Student: What surface does this antibody Fv cover on its target, a DUF5071 domain-containing protein from Clostridia?

Target: MTSLRDLIPKHKFDNSTIDQLCKLIDNEIEPIIFDLLKWLQDYNWPIAKDILPVVVLHQSIAMPHILTILQGNDIMWKYWVIKLMIPYLIYPNKQLVKSELERLSSLEIINEDIREIVNLSKDSLHFTIPDKHN

Starting Fv: VH: QVQLQQPGAELVKPGASVKLSCKASGYTISSHDVNWVKQRPGQGLEWIGNIHVLLDIINYNERFKSKATLTVDTSSSTAYMQLSSLTSDDSAVYYCARELFFPRGKFYWGQGTLVTVSA VL: EIVMTQAAPSVPVTPGESVSISCRSSKSLLHGNGNYSLYWFLQRPGQSPQLLIYRGSNRASGVPDRFSGSGSGTAFTLRISRVEAEDVGVYYCLQDLEPDYTFGAGTKLELK

Modelled complex:
Amino acid sequence: MTSLRDLIPKHKFDNSTIDQLCKLIDNEIEPIIFDLLKWLQDYNWPIAKDILPVVVLHQSIAMPHILTILQGNDIMWKYWVIKLMIPYLIYPNKQLVKSELERLSSLEIINEDIREIVNLSKDSLHFTIPDKHN
Amino acid sequence: QVQLQQPGAELVKPGASVKLSCKASGYTISSHDVNWVKQRPGQGLEWIGNIHVLLDIINYNERFKSKATLTVDTSSSTAYMQLSSLTSDDSAVYYCARELFFPRGKFYWGQGTLVTVSA
Amino acid sequence: EIVMTQAAPSVPVTPGESVSISCRSSKSLLHGNGNYSLYWFLQRPGQSPQLLIYRGSNRASGVPDRFSGSGSGTAFTLRISRVEAEDVGVYYCLQDLEPDYTFGAGTKLELK
Repeated sequence: MTSLRDLIPKHKFDNSTIDQLCKLIDNEIEPIIFDLLKWLQDYNWPIAKDILPVVVLHQSIAMPHILTILQGNDIMWKYWVIKLMIPYLIYPNKQLVKSELERLSSLEIINEDIREIVNLSKDSLHFTIPDKHN
Repeated sequence: QVQLQQPGAELVKPGASVKLSCKASGYTISSHDVNWVKQRPGQGLEWIGNIHVLLDIINYNERFKSKATLTVDTSSSTAYMQLSSLTSDDSAVYYCARELFFPRGKFYWGQGTLVTVSA
Repeated sequence: EIVMTQAAPSVPVTPGESVSISCRSSKSLLHGNGNYSLYWFLQRPGQSPQLLIYRGSNRASGVPDRFSGSGSGTAFTLRISRVEAEDVGVYYCLQDLEPDYTFGAGTKLELK
């Protein structure tokens, strides 16, 4: 019997479980959605390209974890979550991240890595502005 | 600035064990994999294994499965490699290294620890 | 295990010349997502290795544009145009397609 945790990729090139992950619905994938988000820590990892559509599809259950990532200490993880996921969130979920993007856009720039997250966060705030007359 | 700090040298006796440290600064160690690499004097590089901390995944080179044990202490931001049953063949420089991609590829190496196995 | 072969143990060069360093793998390094799982490192005397090229052809941060990587499948080349004295050292290729990850034996770039 294959456990749900066996579907989590085992190394940065392991795409063997992606087809099975794509068939799961929210309540089936929820126990491992955070572990899948860990594979977005570095988009240089080839598996990250396969994981991204899965976590975007299940964004409603991923949102608490996305907020945790944005509030945490992993600068690269924040960068890739912002760059890759924010543009594809539905509008209510974009609103949930707005205050964190504002906070990150206001950080004191003390090195190149902080500059990257500040600039990306500033650029990403336009996704949180509602359209006025659509 | 990302740095991986390793002790410069360890002198050990045959048959003993040694635990090598790799202290990370400038980033959270739990966020990325840590690789360990062996280099015998005047020779090339040999991958020992890696550890992906948050996913609790460890991969070992088959040649090192019975020699090396990889761990991480997230509270101290330190990765460790324990080498057991030391012989003269284990005398080498041992590097820790990690790949970071942000937004372009980066790869950081520690300075290496020279392990000398001598009676 | 994927064997990485650097056939030339050393390459003599005059400053200002261009050189190529070759690396061959026993198995294709093309991953299903289109990335090549090949890296190039330079180890200068007395120093730790330094990343030059990742994923087959991408220059790492801070690496001059006189360094370029090319190749596909099982055959890869690092090109250095207008070699400078600071380029002396040993060049290693690495595959990370599958554990066990493996390095080539190295190619030493020497001044004539």

Tutor: A patch of helices and loops mixing aromatic, polar and charged side chains. The structures and binding outcomes are all predictions, with no measurements behind them. H: and L: mark the binder's heavy and light chains; target residues have no prefix. Numbering is sequential along each chain, not by an antibody scheme.

Student: What does the first trial, H:F101S in CDR-H3, do?

Tutor: The starting design has no reliable pose, so the phenylalanine's contacts are unknown. Predicted affinity rises, making this the parent sequence, the best so far. Serine hydrogen-bonds to D42 and N44, suggesting that this polar spot suits a small hydroxyl better than a bulky ring.

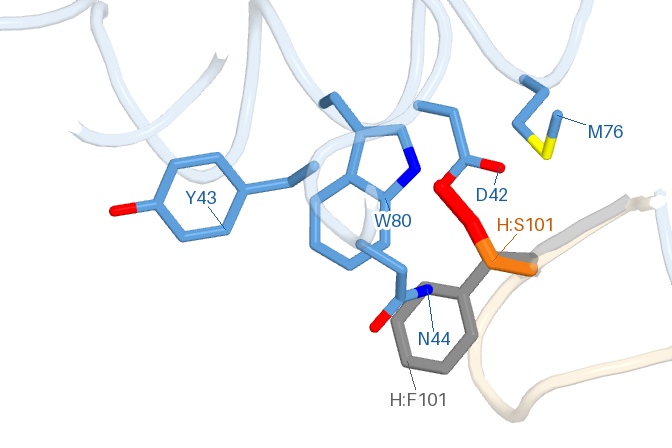
H:F101S near D42, N44 and M76, with the old side chain gray, the new one orange and target residues blue. Here and below, any dashes link polar atoms that lie close in one sampled model; the text follows the consensus of the predictions, so the two can differ.

Student: H:L54 rests against K38, Q41 and W77, and H:L100 against M76. What about H:L54S with H:L100S?

Tutor: The modelled interaction gets weaker. Both serines only graze the target, probably too short to replace the leucines' packing.

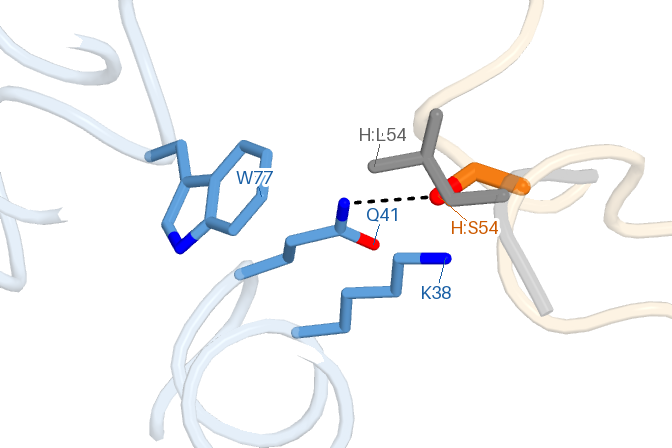
H:L54S beside K38, Q41 and W77.

Student: In CDR-L3, L:D96 touches F13 and forms a salt bridge with K12. How does L:D96S fare?

Tutor: Predicted affinity falls sharply, and no dependable pose remains. Serine cannot balance the lysine's charge, so that pairing is probably an anchor.

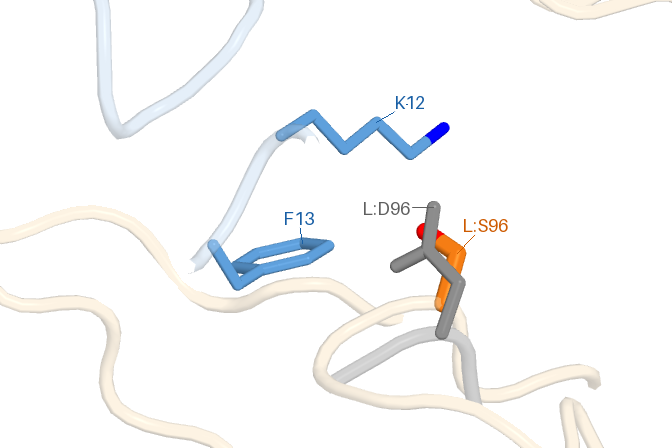
L:D96S overlaid on the parent pose, with K12 and F13.

Student: And H:L55M, where the CDR-H2 leucine meets D35, K38 and W39?

Tutor: It weakens the modelled interaction. Methionine keeps K38 and W39 but loses D35, while H:H52 leaves W39 and L:P99 leaves H11. Leucine's branched shape may fit this helix better.

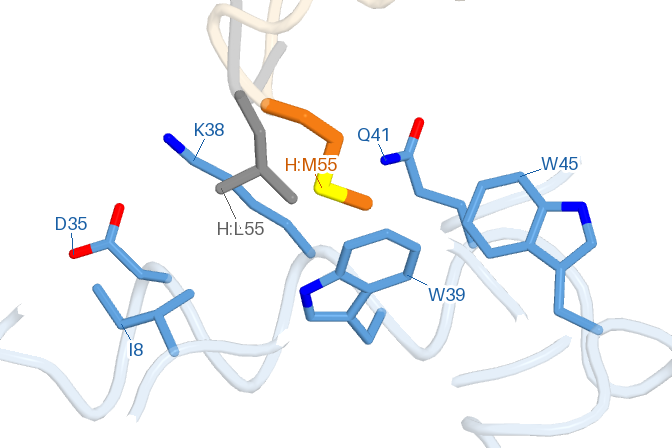
H:L55M with D35, K38 and W39.

Student: Next come H:T28D and L:H31W. The threonine touches D113; the histidine lies against F13 and P46 and hydrogen-bonds to the F13 backbone.

Tutor: Predicted affinity rises, and both join the parent sequence. L:W31 contacts P46 and K49, while H:D28 just brushes N73. Elsewhere, H:H32 gains a hydrogen bond to D42 and the H:S30 backbone one to Q41, though L:R55 loses its bond to the N44 backbone. The broader ring or the new bonds could be responsible; neither mutation is isolated.

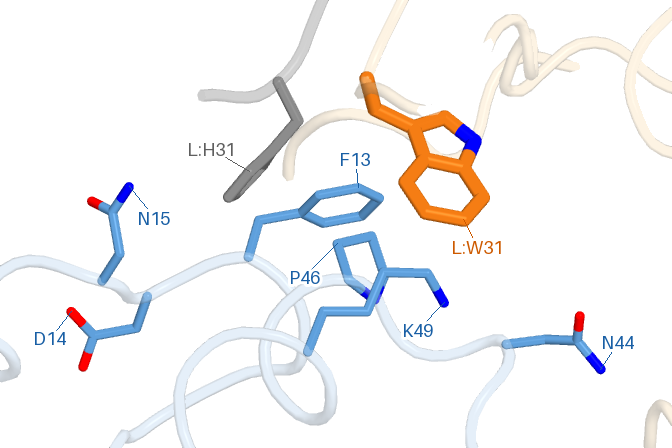
L:H31W near F13, P46 and K49.

Student: What if H:S30T, at that backbone bond to Q41, accompanies H:L54S, at the leucine touching K38, Q41 and W77?

Tutor: The modelled interaction gets much weaker, leaving no trustworthy pose. Lost leucine packing is plausible, but threonine's extra methyl could also contribute.

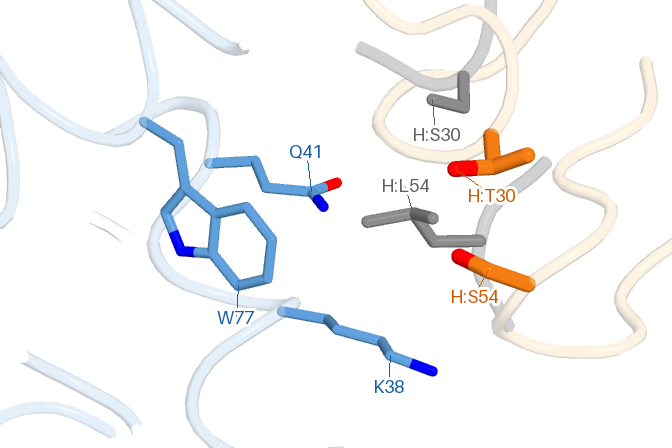
H:L54S and H:S30T with K38, Q41 and W77.

Student: H:L54V shortens that same leucine. It comes with H:P103T and L:L97I, whose original residues touch E116 and F13 respectively. What happens?

Tutor: Predicted affinity falls steeply, and the binder cannot be placed reliably. Valine and isoleucine branch closer to the backbone than leucine, and losing proline may loosen CDR-H3. Any of these could matter.

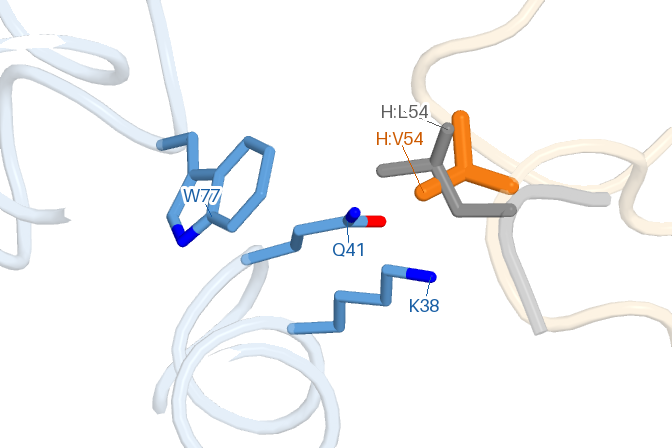
H:L54V beside K38, Q41 and W77.

Student: How about H:L100S alone, at the CDR-H3 contact with M76?

Tutor: Predicted affinity falls. Serine hardly reaches M76, which suggests that hydrophobic packing on this methionine matters in its own right.

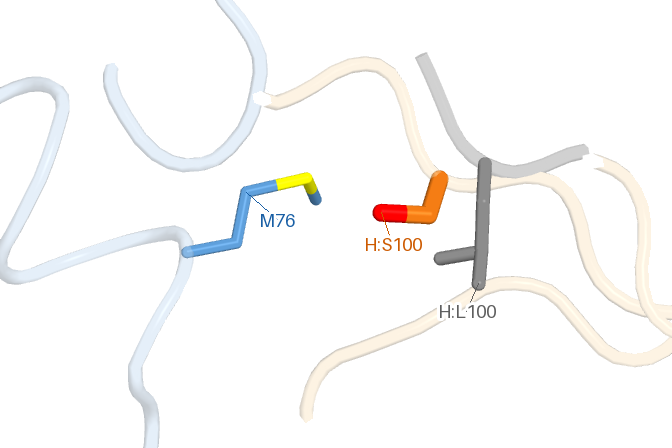
H:L100S next to M76.

Student: H:I57 touches K10; H:F102 meets M76, Y79, D113 and E116; L:W31 meets P46 and K49. What follows from H:I57Q, H:F102I and L:W31D?

Tutor: A far weaker modelled interaction, without a credible pose. Removing two aromatic rings probably costs substantial packing, though the effects cannot be separated.

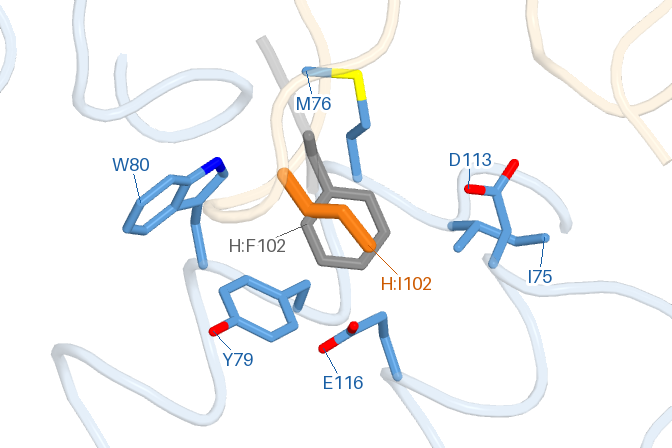
H:F102I among M76, Y79, D113 and E116.

Student: H:D33 only skims W45, and L:Y101 lies against K12. What do H:D33Y and L:Y101W do?

Tutor: They lower predicted affinity greatly. With no reliable pose, contacts cannot explain it, although two larger side chains might crowd the interface.

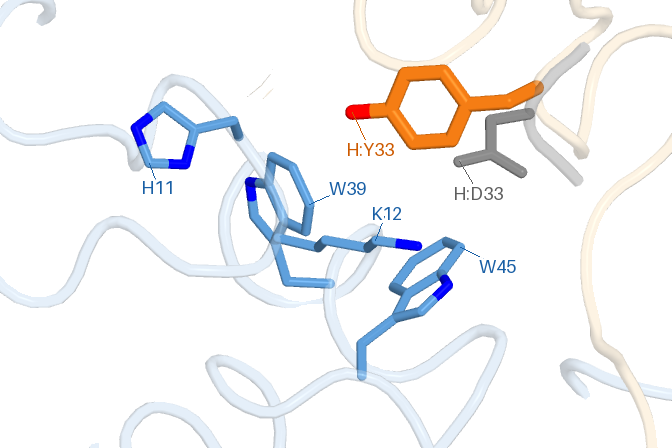
H:D33Y near H11, K12, W39 and W45.

Student: Now L:S37Y, L:L97R and L:P99L. The serine scarcely reaches F13, the leucine rests on it, and the proline touches H11.

Tutor: The modelled interaction gets stronger, and all three enter the parent sequence. L:Y37 sits against F13 and P46 and hydrogen-bonds to the N44 backbone. L:R97 and L:L99 keep their predecessors' partners, while L:W31 loses K49 and H:H52 gains packing against K38. Tyrosine may fill a gap, but the gain belongs to the trio.

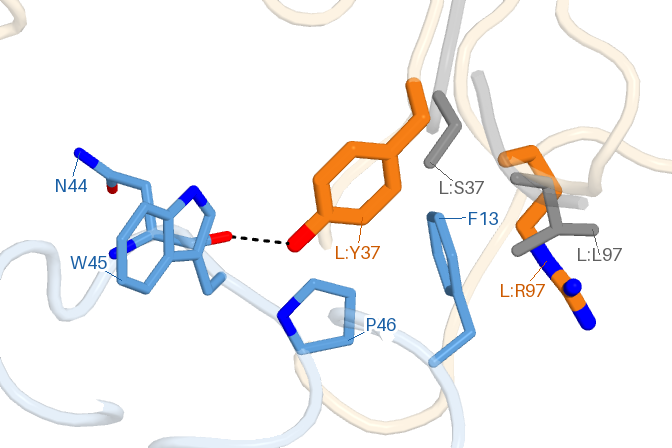
L:S37Y and L:L97R with F13, N44, W45 and P46.

Student: H:H32 hydrogen-bonds to D42 and lies against it, W45 and M76; L:W31 now touches F13 and P46. What about H:H32N with L:W31Y?

Tutor: Predicted affinity falls. Asparagine keeps the D42 bond, and tyrosine keeps both contacts and adds a hydrogen bond to D50. However, the packing against D42 goes, and H:H52 loses its hold on K38. Those losses may outweigh the extra bond.

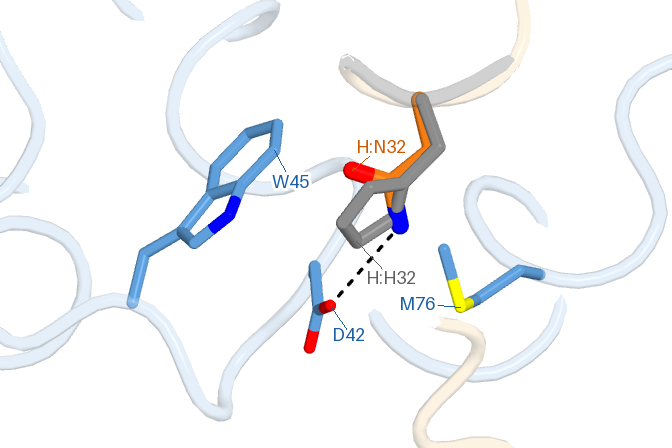
H:H32N beside D42, W45 and M76.

Student: Suppose H:H32M replaces that histidine, alongside H:L54E at the K38, Q41 and W77 contact and H:P103H at the E116 contact?

Tutor: The modelled interaction becomes much weaker. Methionine finds no stable partner, glutamate trades the leucine's packing for a hydrogen bond to Q41, and H:H103 merely grazes Y79 and E116. New bonds from H:Y27 to D113 and H:S31 to D74 apparently cannot compensate.

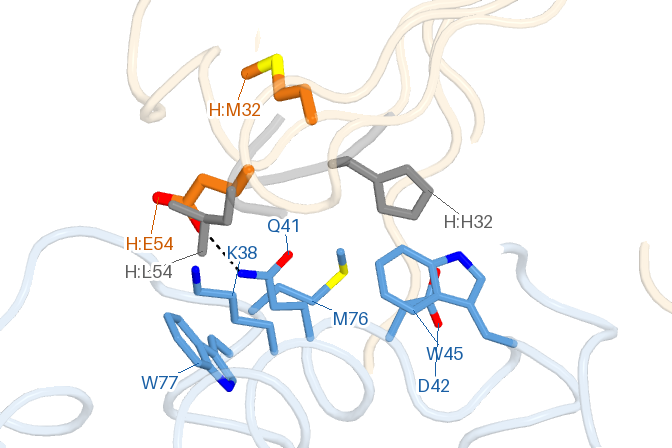
H:L54E and H:H32M with K38, Q41, D42, W45, M76 and W77.

Student: L:Y37 contacts F13, P46 and the N44 backbone. What does removing its hydroxyl with L:Y37F do?

Tutor: Predicted affinity drops. The ring still meets F13 and P46, but the N44 hydrogen bond disappears, and L:W31 and L:R97 both lose F13. The hydroxyl seems to help position the surrounding loops as well.

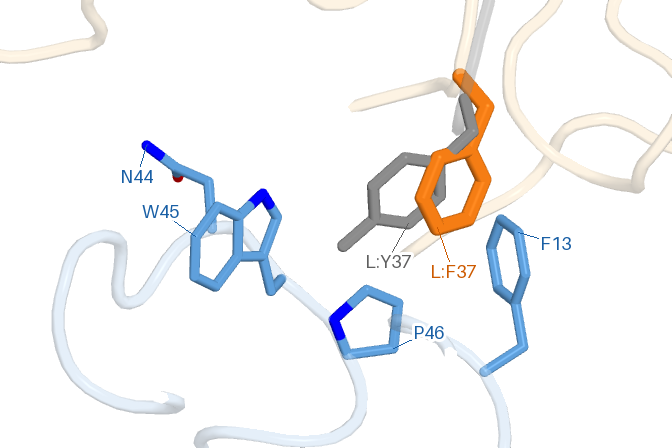
L:Y37F among F13, N44, W45 and P46.

Student: And H:D33V, H:L54R and H:I57Y? The aspartate skims W45, the leucine meets K38, Q41 and W77, and the isoleucine touches K10.

Tutor: There is a large fall in predicted affinity. Arginine retains the leucine's partners and adds a salt bridge to D74, tyrosine shifts to W39, and valine makes no lasting contact. Meanwhile H:S30 loses its Q41 bond, and H:H32 its D42 bond and W45 packing. Disturbing CDR-H1 may cost more than the bridge returns.

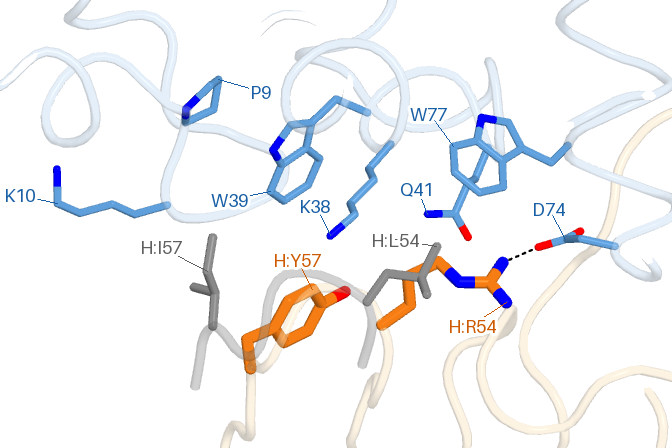
H:L54R and H:I57Y near K10, K38, W39, Q41, D74 and W77.

Student: What of H:S30L, H:F102K and L:Y37M? The serine's backbone bonds to Q41, the phenylalanine touches I75, M76, Y79, D113 and E116, and the tyrosine holds F13, P46 and N44.

Tutor: The modelled interaction gets weaker. Lysine forms a salt bridge with E116 and a hydrogen bond with Y79, but gives up I75 and D113. Leucine has no steady contact, methionine lacks the N44 bond, and H:H32 loses its D42 bond. Again, a new charge pair seems insufficient to offset scattered losses.

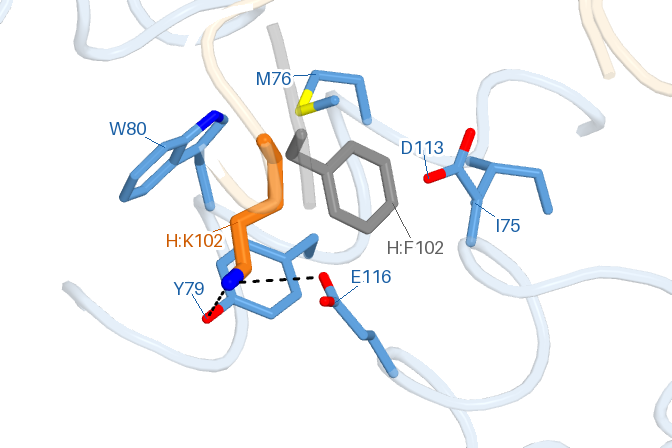
H:F102K with I75, M76, Y79, W80, D113 and E116.

Student: Which design is best overall?

Tutor: The one carrying H:T28D, H:F101S, L:H31W, L:S37Y, L:L97R and L:P99L. Its predicted affinity is far above the starting design's, with moderate confidence in the interface.

Final Fv: VH: QVQLQQPGAELVKPGASVKLSCKASGYDISSHDVNWVKQRPGQGLEWIGNIHVLLDIINYNERFKSKATLTVDTSSSTAYMQLSSLTSDDSAVYYCARELSFPRGKFYWGQGTLVTVSA VL: EIVMTQAAPSVPVTPGESVSISCRSSKSLLWGNGNYYLYWFLQRPGQSPQLLIYRGSNRASGVPDRFSGSGSGTAFTLRISRVEAEDVGVYYCLQDRELDYTFGAGTKLELK

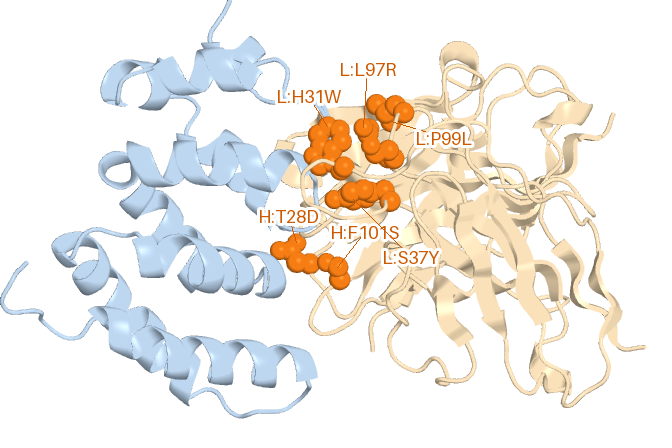
The whole final complex, target pale blue and binder pale orange, with side chains that differ from the start as orange spheres.

Student: So what does this target want from a binder?

Tutor: The single mutations give the clearest evidence. The predictions favor small, polar H:S101 at D42 and N44, acidic L:D96 at K12, and leucines H:L55 along D35, K38 and W39 and H:L100 on M76. They also favor L:Y37, with its ring on F13 and P46 and its hydroxyl reaching the N44 backbone.

Less certainly, the combined trials support keeping hydrophobic H:L54 against W77, H:H32 at D42, aromatic H:F102 by M76 and Y79, and aromatic L:W31 by P46. The predictions disfavor trimming packed side chains, enlarging H:D33 and L:Y101 together, and gaining a salt bridge at the expense of the hydrogen bonds around Q41, D42 and N44.